Biochemist: The target is a putative alkylmercury lyase from Spirochaetota, possibly just one domain of it: MGTMNITFLYFNGCPNSEPTLENLKTALAELNFDADLSIIEVKDPQQAASLGFLGSPSILVEGRDLETGRPPAGSAFSCRIYEIEGRRTGRLPKDYIKARLQSLAQTLG

The starting antibody Fv, numbered sequentially along each chain, is: VH: QVQLQQSGAELVKPGASVKLSCKASGYTLTLDYIYWVKQRPGQGLEWIGEIQKSNGDTNFNEKFKSKATLTVDKSSSTAYMQLSSLTSEDSAVYYCTRPNDDGYWGQGTLVTVSA VL: DIQMTQSPASLSVSVGETVTITCRASENISNMLAWYQQKQGKSPQLLVYAADLLEDGVPSRFSGSGSGTQYSLKINSLQSEDFGSYYCQHMGGPPYTFGGGTKLEIK

The predicted pose of the binder on its target:
Amino acid sequence: MGTMNITFLYFNGCPNSEPTLENLKTALAELNFDADLSIIEVKDPQQAASLGFLGSPSILVEGRDLETGRPPAGSAFSCRIYEIEGRRTGRLPKDYIKARLQSLAQTLG
Amino acid sequence: QVQLQQSGAELVKPGASVKLSCKASGYTLTLDYIYWVKQRPGQGLEWIGEIQKSNGDTNFNEKFKSKATLTVDKSSSTAYMQLSSLTSEDSAVYYCTRPNDDGYWGQGTLVTVSA
Amino acid sequence: DIQMTQSPASLSVSVGETVTITCRASENISNMLAWYQQKQGKSPQLLVYAADLLEDGVPSRFSGSGSGTQYSLKINSLQSEDFGSYYCQHMGGPPYTFGGGTKLEIK
């Protein structure tokens, strides 16, 4: 299993950015995944469009969005709303990230 | 959990300078922007500026560009704001906050400028 | 720079009433707006981010709404602990200016 390329995308002022990043780091450590984590600040709507940024925060695993499992379609320079277990949330819980990482690793591997 | 501990109240004379500190504690913070905010007694909030710890880059509200200097000491996780050429208009509570981490604010530092 | 116009400047209401506070941005901020509550002698606390998302632990009687340049904070069934000052702030790029504030007084 090679190193997994992960990109964390956010904008400055998003209160969910650091908590979600910490959850991602913890999830990777608990899974013992070897990952190359890139952190990208998205600074304006033009950059959001060029990066396929779906809102803050977003996590890409080998170019695939963590939530959808597919490459990003479209873009938004805004906070991102997730619906997880029937709840709307702006941050990704650790256990959700773990499950998605495991699922994507099986699909990619 | 992250906490922001600010330095204590300052009583200073007009024309002097003061340096305020804001120390982050808790887990290692990767997204390291710190904002500074002014609030005069009985008045609203004014965004002063920001500093990014990783590269020292700053942005300011133009109103404060010649008044405030922002620095950071990475080894102590402490941000500083120096206010220069103090006048009575600078008497205020000054807050630091970390916008990317649950919107936590420091407790504020009261600066009183009095002859 | 983006200016934030907040109204009303003050409001006196009874417990149980519904309150709406508004902010207008001088240009489109694409829902990049936060609302803060500040109680007397305390630091501000985040209530709403991204115009309509509640911060964890904020009572559901608070709600944010709006788009483009017009935004509102609504407090349903006002409680005695809700008095204090409220501020909007845009998050669309520096400088991140605040609205002028709304002092909410309980009759």
């Amino acid at each position: 299993m090679g190193t997994m390329n992960i990109t964390f995308l956010y904008f400055n002022g998003c209160p969910n950015s650091e908590p979600t990043l910490e959850n991602l780091k913890t999830a990777l450590a608990e899974l013992n995944f070897d990952a190359d984590l890139s952190i990208i600040e998205v600074k304006d709507p033009q950059q959001a469009a060029s990066l396929g940024f779906l809102g803050s925060p977003s996590i890409l695993v080998e170019g695939r969005d963590l939530e959808t499992g597919r490459p990003p379609a479209g873009s938004a320079f805004s906070c991102r709303i997730y619906e997880i277990e029937g709840r709307r949330t702006g941050r990704l819980p650790k256990d959700y990230i773990k499950a998605r990482l495991q699922s994507l690793a099986q699909t990619l591997g | 959990q992250v906490q922001l501990q600010q330095s204590g109240a300052e009583l200073v004379k007009p024309g002097a300078s003061v340096k305020l500190s804001c120390k982050a504690s808790g887990y290692t913070l990767t997204l390291d922007y710190i904002y500074w905010v002014k609030q005069r007694p009985g008045q609203g909030l004014e965004w002063i500026g920001e500093i990014q710890k990783s590269n020292g880059d700053t942005n300011f509200n133009e109103k404060f560009k010649s008044k405030a200097t922002l620095t950071v000491d990475k080894s102590s996780s402490t941000a500083y704001m120096q206010l220069s050429s103090l006048t009575s208009e600078d008497s205020a509570v000054y807050y630091c906050t970390r916008p990317n981490d649950d919107g936590y604010w420091g407790q504020g530092t009261l600066v009183t400028v009095s002859a | 720079d983006i200016q934030m116009t907040q109204s009303p400047a003050s409001l006196s209401v009874s417990v149980g009433e519904t309150v709406t506070i508004t902010c207008r941005a001088s240009e489109n901020i694409s829902n990049m707006l936060a609302w803060y509550q500040q109680k007397q002698g305390k630091s501000p606390q985040l209530l709403v981010y991204a115009a309509d998302l509640l911060e964890d632990g904020v009572p559901s009687r608070f709600s944010g709404s709006g788009s483009g340049t017009q935004y509102s904070l609504k407090i349903n069934s006002l409680q005695s602990e809700d008095f204090g000052s409220y501020y909007c702030q845009h998050m669309g790029g520096p400088p991140y200016t605040f609205g002028g504030g709304t002092k909410l007084e309980i009759k």

All structures and binding changes here are computed predictions, not observations.

How would you rate heavy p.Tyr33Asn/p.Asn100His: helpful, harmful or neutral?

Structural biologist: It is predicted to hurt badly. Heavy Tyr33, in CDR-H1, packs against target Asn12 and hydrogen-bonds to Glu41. Heavy Asn100, in CDR-H3, hydrogen-bonds to target Asn12 and the backbone of Gly13 and Cys14. The variant has no reliable pose. Lost reach at 33 or altered bonding geometry at 100 could be responsible.

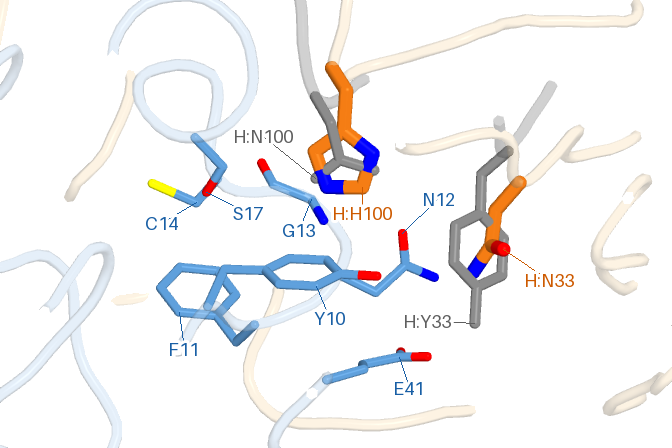
Heavy p.Tyr33Asn/p.Asn100His near target Asn12, Gly13, Cys14 and Glu41, with old side chains gray, new ones orange and target residues blue. Throughout, dashed lines are the polar contacts of just the one model drawn; the text follows the consensus of the predictions, so the two can differ.

Biochemist: How does heavy p.Leu31Ile compare with the current lead, still the starting design?

Structural biologist: It probably underperforms by a wide margin. Heavy Leu31, in CDR-H1, nestles against target Tyr10 and the helix bearing Ser17, Glu18 and Leu21. With isoleucine, no dependable complex emerges. Branching nearer the backbone may be awkward in this version of the loop.

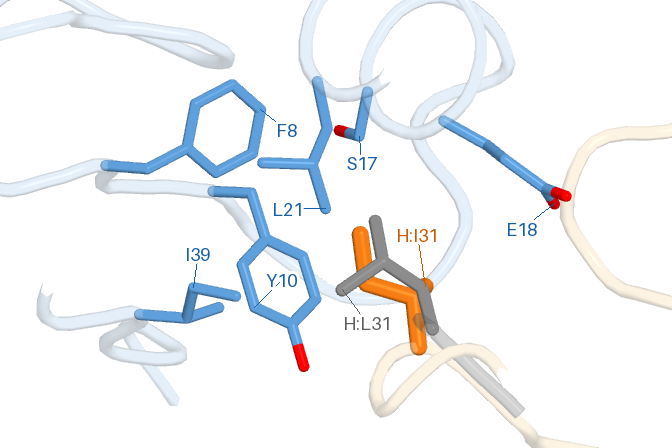
Heavy p.Leu31Ile beside target Tyr10, Ser17, Glu18 and Leu21.

Biochemist: Where does heavy p.Asn100Tyr with light p.Tyr49Val/p.Ala50Phe/p.Glu55Trp rank?

Structural biologist: Far below the current lead in the predictions, with no trustworthy pose. Besides heavy Asn100's side-chain bonds, it gives up light Tyr49's hydrogen bond to target Asn16 and light Glu55's salt bridge to Arg91. It also puts a ring where little light Ala50 meets target Cys79. No single mutation can be blamed.

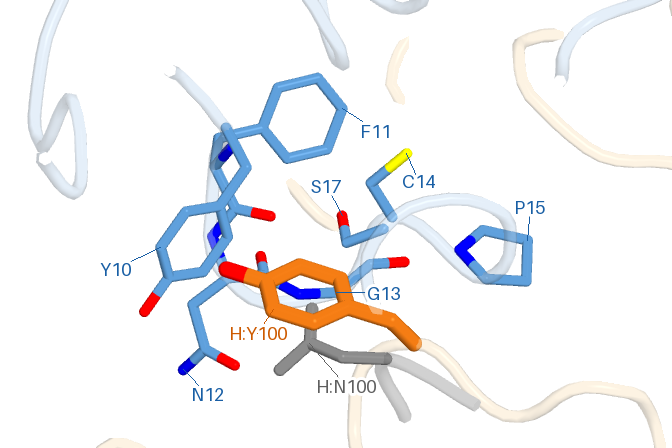
Heavy p.Asn100Tyr, overlaid on the earlier design's pose, near target Asn12, Gly13 and Cys14.

Biochemist: Does heavy p.Leu29Ser/p.Leu31Ile/p.Asp32Ser with light p.Ser30Asn gain or lose affinity?

Structural biologist: It gains predicted affinity and becomes the current lead. Heavy Leu29 only packed against target Glu18, whereas serine hydrogen-bonds to it and touches Glu22. Heavy Ile31 adds target Phe8 to its packing partners, and heavy Thr30 reaches Ile39, though both lose backbone bonds to Glu18. Heavy Ser32 and light Asn30 merely graze the target.

Removing heavy Asp32 may also ease repulsion from this acidic helix. The credit is shared, but isoleucine's earlier failure evidently depends on its surroundings.

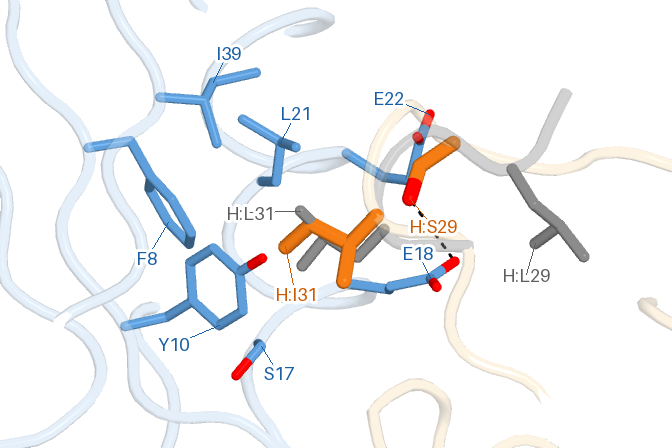
Heavy p.Leu29Ser/p.Leu31Ile beside target Phe8, Tyr10, Glu18, Leu21 and Glu22.

Biochemist: Would heavy p.Ser29Asp hurt the grip on the target?

Structural biologist: Yes, it is expected to weaken binding severely, leaving no credible pose. Heavy Ser29's hydroxyl can donate a hydrogen bond to target Glu18. Aspartate cannot, and its negative charge probably repels both Glu18 and Glu22.

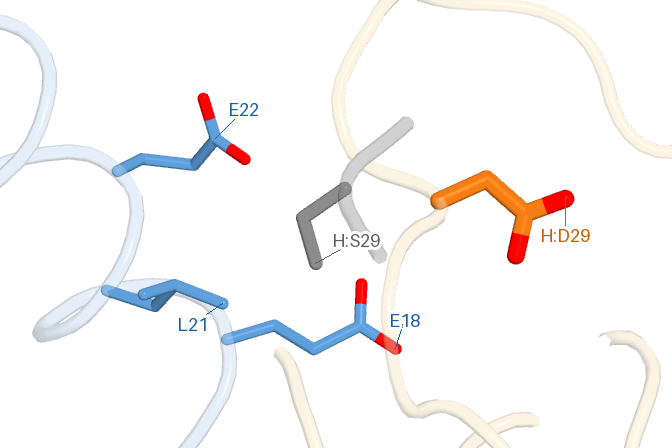
Heavy p.Ser29Asp, overlaid on the earlier design's pose, near target Glu18 and Glu22.

Biochemist: Does light p.Ala50Leu help, hurt or do nothing?

Structural biologist: It hurts predicted binding. In CDR-L2, leucine rests on target Cys79 just as alanine does and finds no new partner, while heavy Thr30 loses target Ile39. The extra bulk may nudge the antibody out of position.

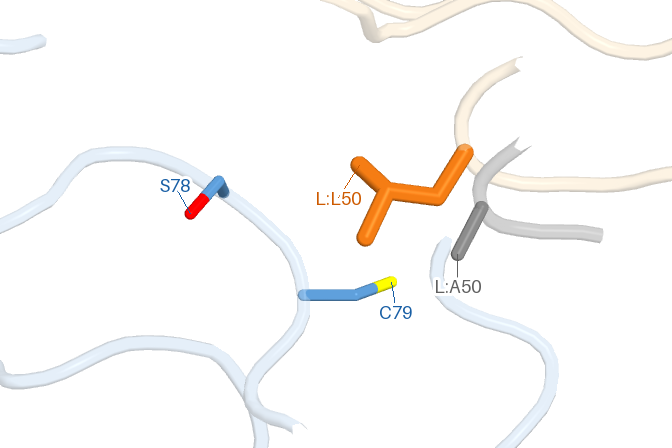
Light p.Ala50Leu beside target Ser78 and Cys79.

Biochemist: Evaluate heavy p.Ile31Glu against the current lead.

Structural biologist: It probably does far worse, and its placement becomes uncertain. Heavy Ile31 covers a largely hydrophobic patch including target Phe8, Tyr10 and Leu21. Glutamate would likely bury a charge there, right beside target Glu18.

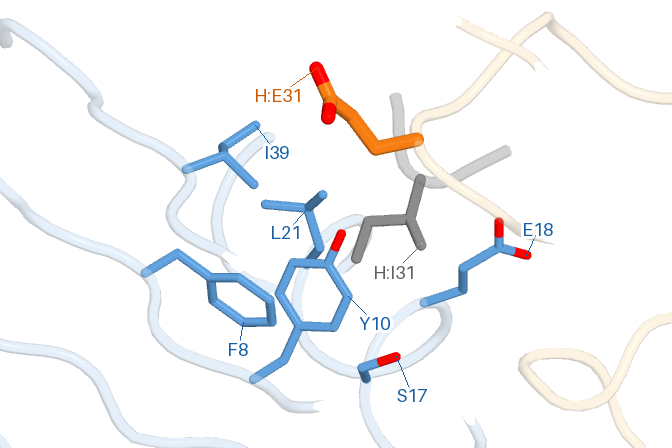
Heavy p.Ile31Glu near target Phe8, Tyr10, Glu18 and Leu21.

Biochemist: How should heavy p.Asn100Phe with light p.Ala50Leu/p.Asp52Gln/p.Glu55Trp be ranked?

Structural biologist: Far below the current lead, as computed, with no convincing pose. Phenylalanine cannot reproduce heavy Asn100's side-chain hydrogen bonds. The light chain loses its Glu55 salt bridge to target Arg91 and the charge of Asp52, which brushes Arg88, and takes on a leucine already unfavorable alone. Several penalties may add up.

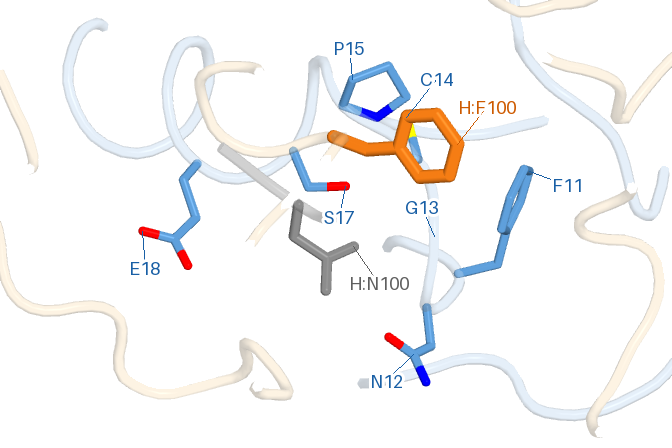
Heavy p.Asn100Phe, overlaid on the earlier design's pose, near target Asn12, Gly13 and Cys14.

Biochemist: Is affinity gained or lost with heavy p.Tyr27Leu/p.Thr30Asp/p.Arg98Ser/p.Asn100Leu?

Structural biologist: The predicted loss is large, and no reliable complex forms. In the current lead, heavy Tyr27 leans on target Glu22, Thr30 hydrogen-bonds to Lys25, and Arg98 forms a salt bridge with Glu18. Removing a positive charge and adding a negative one probably suits this helix poorly. Heavy Asn100's amide goes too, so the causes cannot be separated.

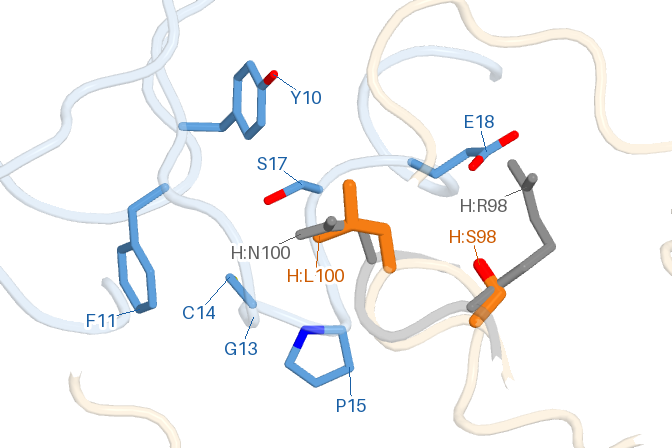
Heavy p.Arg98Ser/p.Asn100Leu near target Gly13, Cys14 and Glu18.

Biochemist: Would heavy p.Ile31Leu loosen the hold?

Structural biologist: Yes, modelled binding weakens. Leucine touches the same target residues as isoleucine. Heavy Thr30 loses target Ile39 and heavy Asn100 loses its bond to Gly13, although heavy Ser32 gains a backbone bond to Glu18 and light Asp56 a salt bridge to Arg91. The contacts don't settle why, but the preference at 31 has reversed since the starting design, so isoleucine stays.

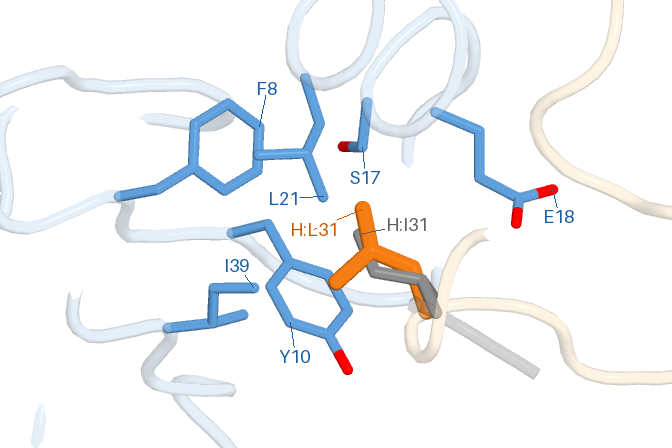
Heavy p.Ile31Leu beside target Phe8, Tyr10, Glu18 and Leu21.

Biochemist: How do you rate heavy p.Ser29Gly/p.Ile31Leu/p.Asn100Arg with light p.Leu53Trp?

Structural biologist: As very harmful in the predictions, with no settled pose. Glycine removes heavy Ser29's hydroxyl bond to target Glu18, and the leucine is already unfavorable by itself. Arginine may be too long for heavy Asn100's site, and tryptophan too bulky where light Leu53 meets target Ile81. Their shares are unknown.

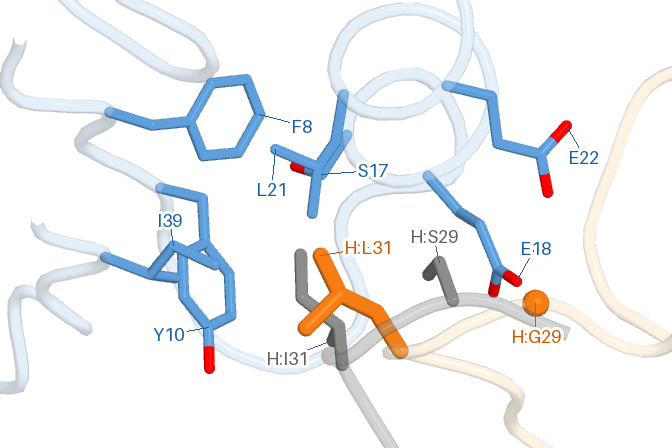
Heavy p.Ser29Gly/p.Ile31Leu near target Tyr10, Glu18, Leu21 and Glu22.

Biochemist: How does heavy p.Gln52Leu measure up to the current lead?

Structural biologist: It probably falls far short. Heavy Gln52, in CDR-H2, only skims target Tyr10, yet the leucine variant cannot be placed with confidence. So light a contact doesn't explain the result.

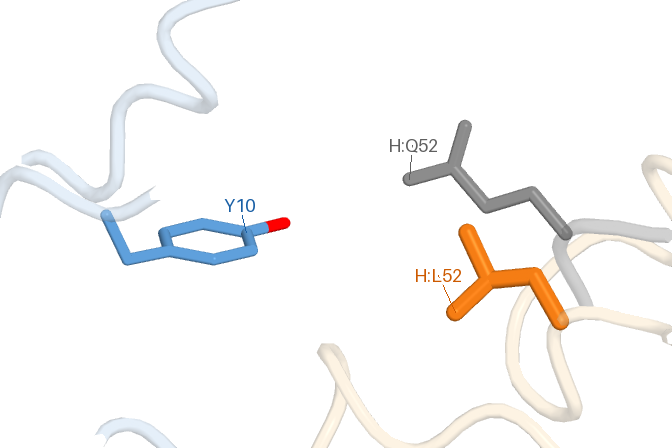
Heavy p.Gln52Leu near target Tyr10.

Biochemist: Where would you rank light p.Tyr96Asn?

Structural biologist: Far above the current lead in predicted binding, so it takes over. Light Tyr96, in CDR-L3, hydrogen-bonds to target Asn12, while its replacement makes no lasting target contact. Instead, heavy Tyr35 now packs against Asn12 and hydrogen-bonds to it. Removing one ring may let another serve that residue better.

CDR-H1's contacts shift too: heavy Thr30 regains its backbone bond to target Glu18 but leaves Ile39, and heavy Ser29's bond and Ile31's packing with Glu18 disappear.

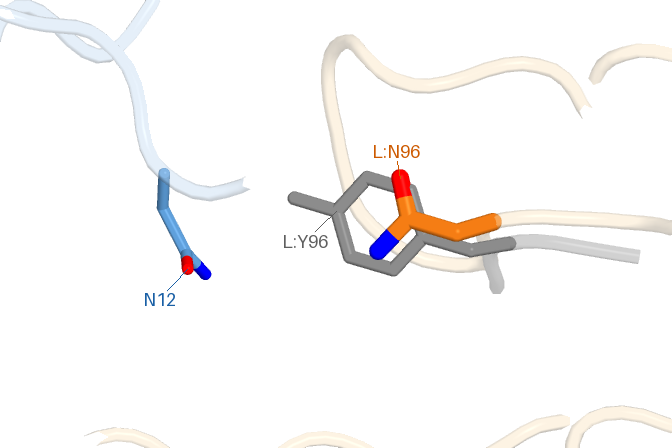
Light p.Tyr96Asn near target Asn12.

Biochemist: Does heavy p.Asp101Ser gain or lose affinity?

Structural biologist: It loses predicted affinity. Both side chains lie against target Glu18, so dropping the negative charge might seem attractive. Heavy Ser29, Ile31 and Arg98 do recover contacts with Glu18, but heavy Thr30 and Ile31 lose their backbone bonds to it, and Thr30 leaves target Leu21. Perhaps the aspartate helps hold CDR-H3 and its neighbors in place.

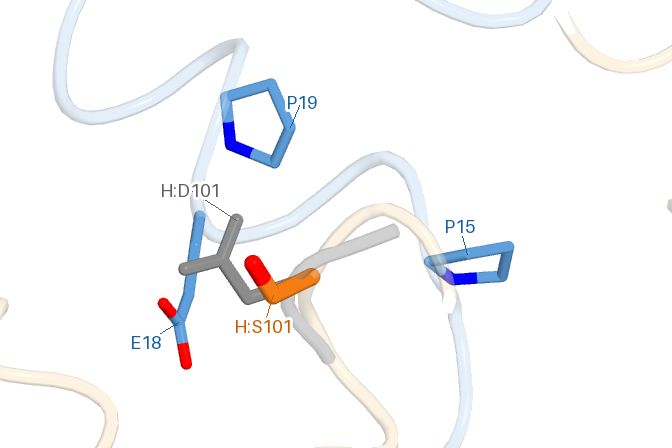
Heavy p.Asp101Ser beside target Pro15, Glu18 and Pro19.

Biochemist: Would light p.Asp52Glu/p.Gly92Tyr weaken the grip?

Structural biologist: No, it is expected to improve it, and the pair is carried forward. Light Asp52 by now forms a salt bridge with target Arg88; the longer glutamate keeps that and also packs against Ile81. In CDR-L3, light Gly92 hardly reaches target Phe11 and Phe77, whereas tyrosine lays a ring against Phe77. The added packing, from either or both, apparently outweighs light Met91 losing target Phe11 and Pro15.

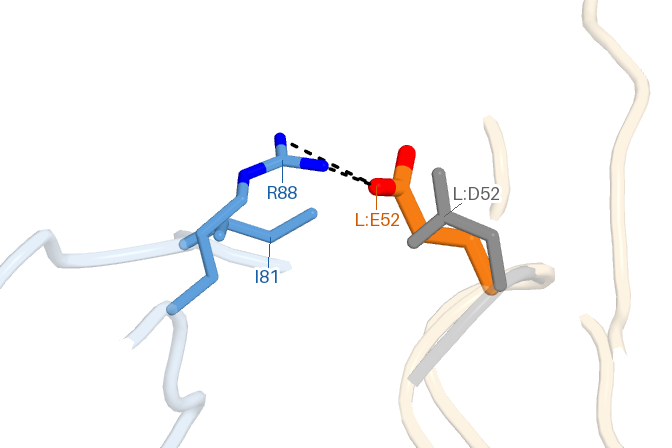
Light p.Asp52Glu beside target Ile81 and Arg88.

Biochemist: Is heavy p.Ile31Leu with light p.Met32Ala helpful, harmful or neutral?

Structural biologist: Very harmful to predicted binding. Light Met32, in CDR-L1, spans target Phe11, Phe77, Ser78 and Cys79, but alanine reaches only Phe11. Heavy Leu31 keeps isoleucine's contacts and adds packing on target Glu18, while heavy Tyr35 loses its bond to Asn12. The stripped methionine packing is a plausible cause, though leucine alone also hurt an earlier lead.

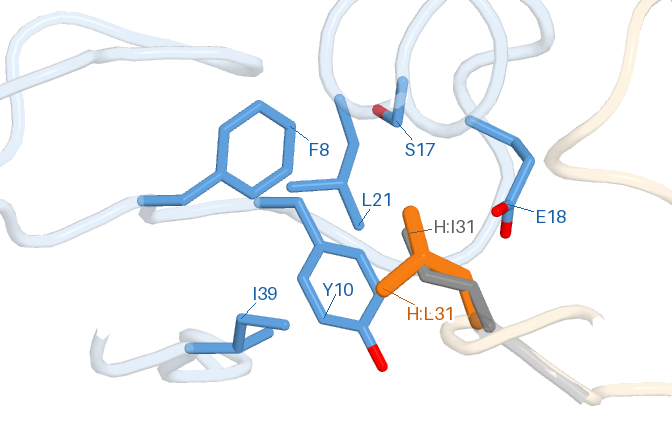
Heavy p.Ile31Leu beside target Tyr10, Ser17, Glu18 and Leu21.

Biochemist: Which design comes out best overall?

Structural biologist: The one carrying heavy p.Leu29Ser/p.Leu31Ile/p.Asp32Ser and light p.Ser30Asn/p.Asp52Glu/p.Gly92Tyr/p.Tyr96Asn. It has a confidently modelled interface and is predicted to bind far better than the start: VH: QVQLQQSGAELVKPGASVKLSCKASGYTSTISYIYWVKQRPGQGLEWIGEIQKSNGDTNFNEKFKSKATLTVDKSSSTAYMQLSSLTSEDSAVYYCTRPNDDGYWGQGTLVTVSA VL: DIQMTQSPASLSVSVGETVTITCRASENINNMLAWYQQKQGKSPQLLVYAAELLEDGVPSRFSGSGSGTQYSLKINSLQSEDFGSYYCQHMYGPPNTFGGGTKLEIK

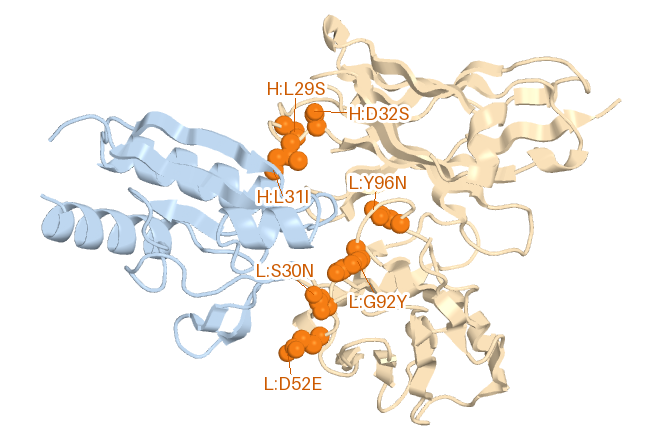
The whole final complex, with the target pale blue, the binder pale orange and side chains that differ from the start as orange spheres.

Biochemist: So what does this target want from a binder?

Structural biologist: The predictions favor precise polar contacts around the target loop from Asn12 to Pro15, supplied by heavy Tyr33, Tyr35, Glu50 and Asn100, with asparagine rather than tyrosine at light 96. Every replacement of heavy Asn100 fares badly, though always alongside other mutations.

Along the target helix, they favor a small, neutral serine at heavy 29, Thr30 bonding to target Lys25, and a hydrophobic residue at heavy 31, with isoleucine preferred once its neighbors have changed.

On the light chain, they favor Met32 and Tyr92 against target Phe77, a small residue at 50 against Cys79, and Glu52 pairing with Arg88, while heavy Asp102 pairs with target Arg91.

They disfavor acids at heavy 29 and 31, extra bulk at light 50, and probably trimming light Met32. Heavy Gln52 and Asp101 are best left alone, despite their modest contacts.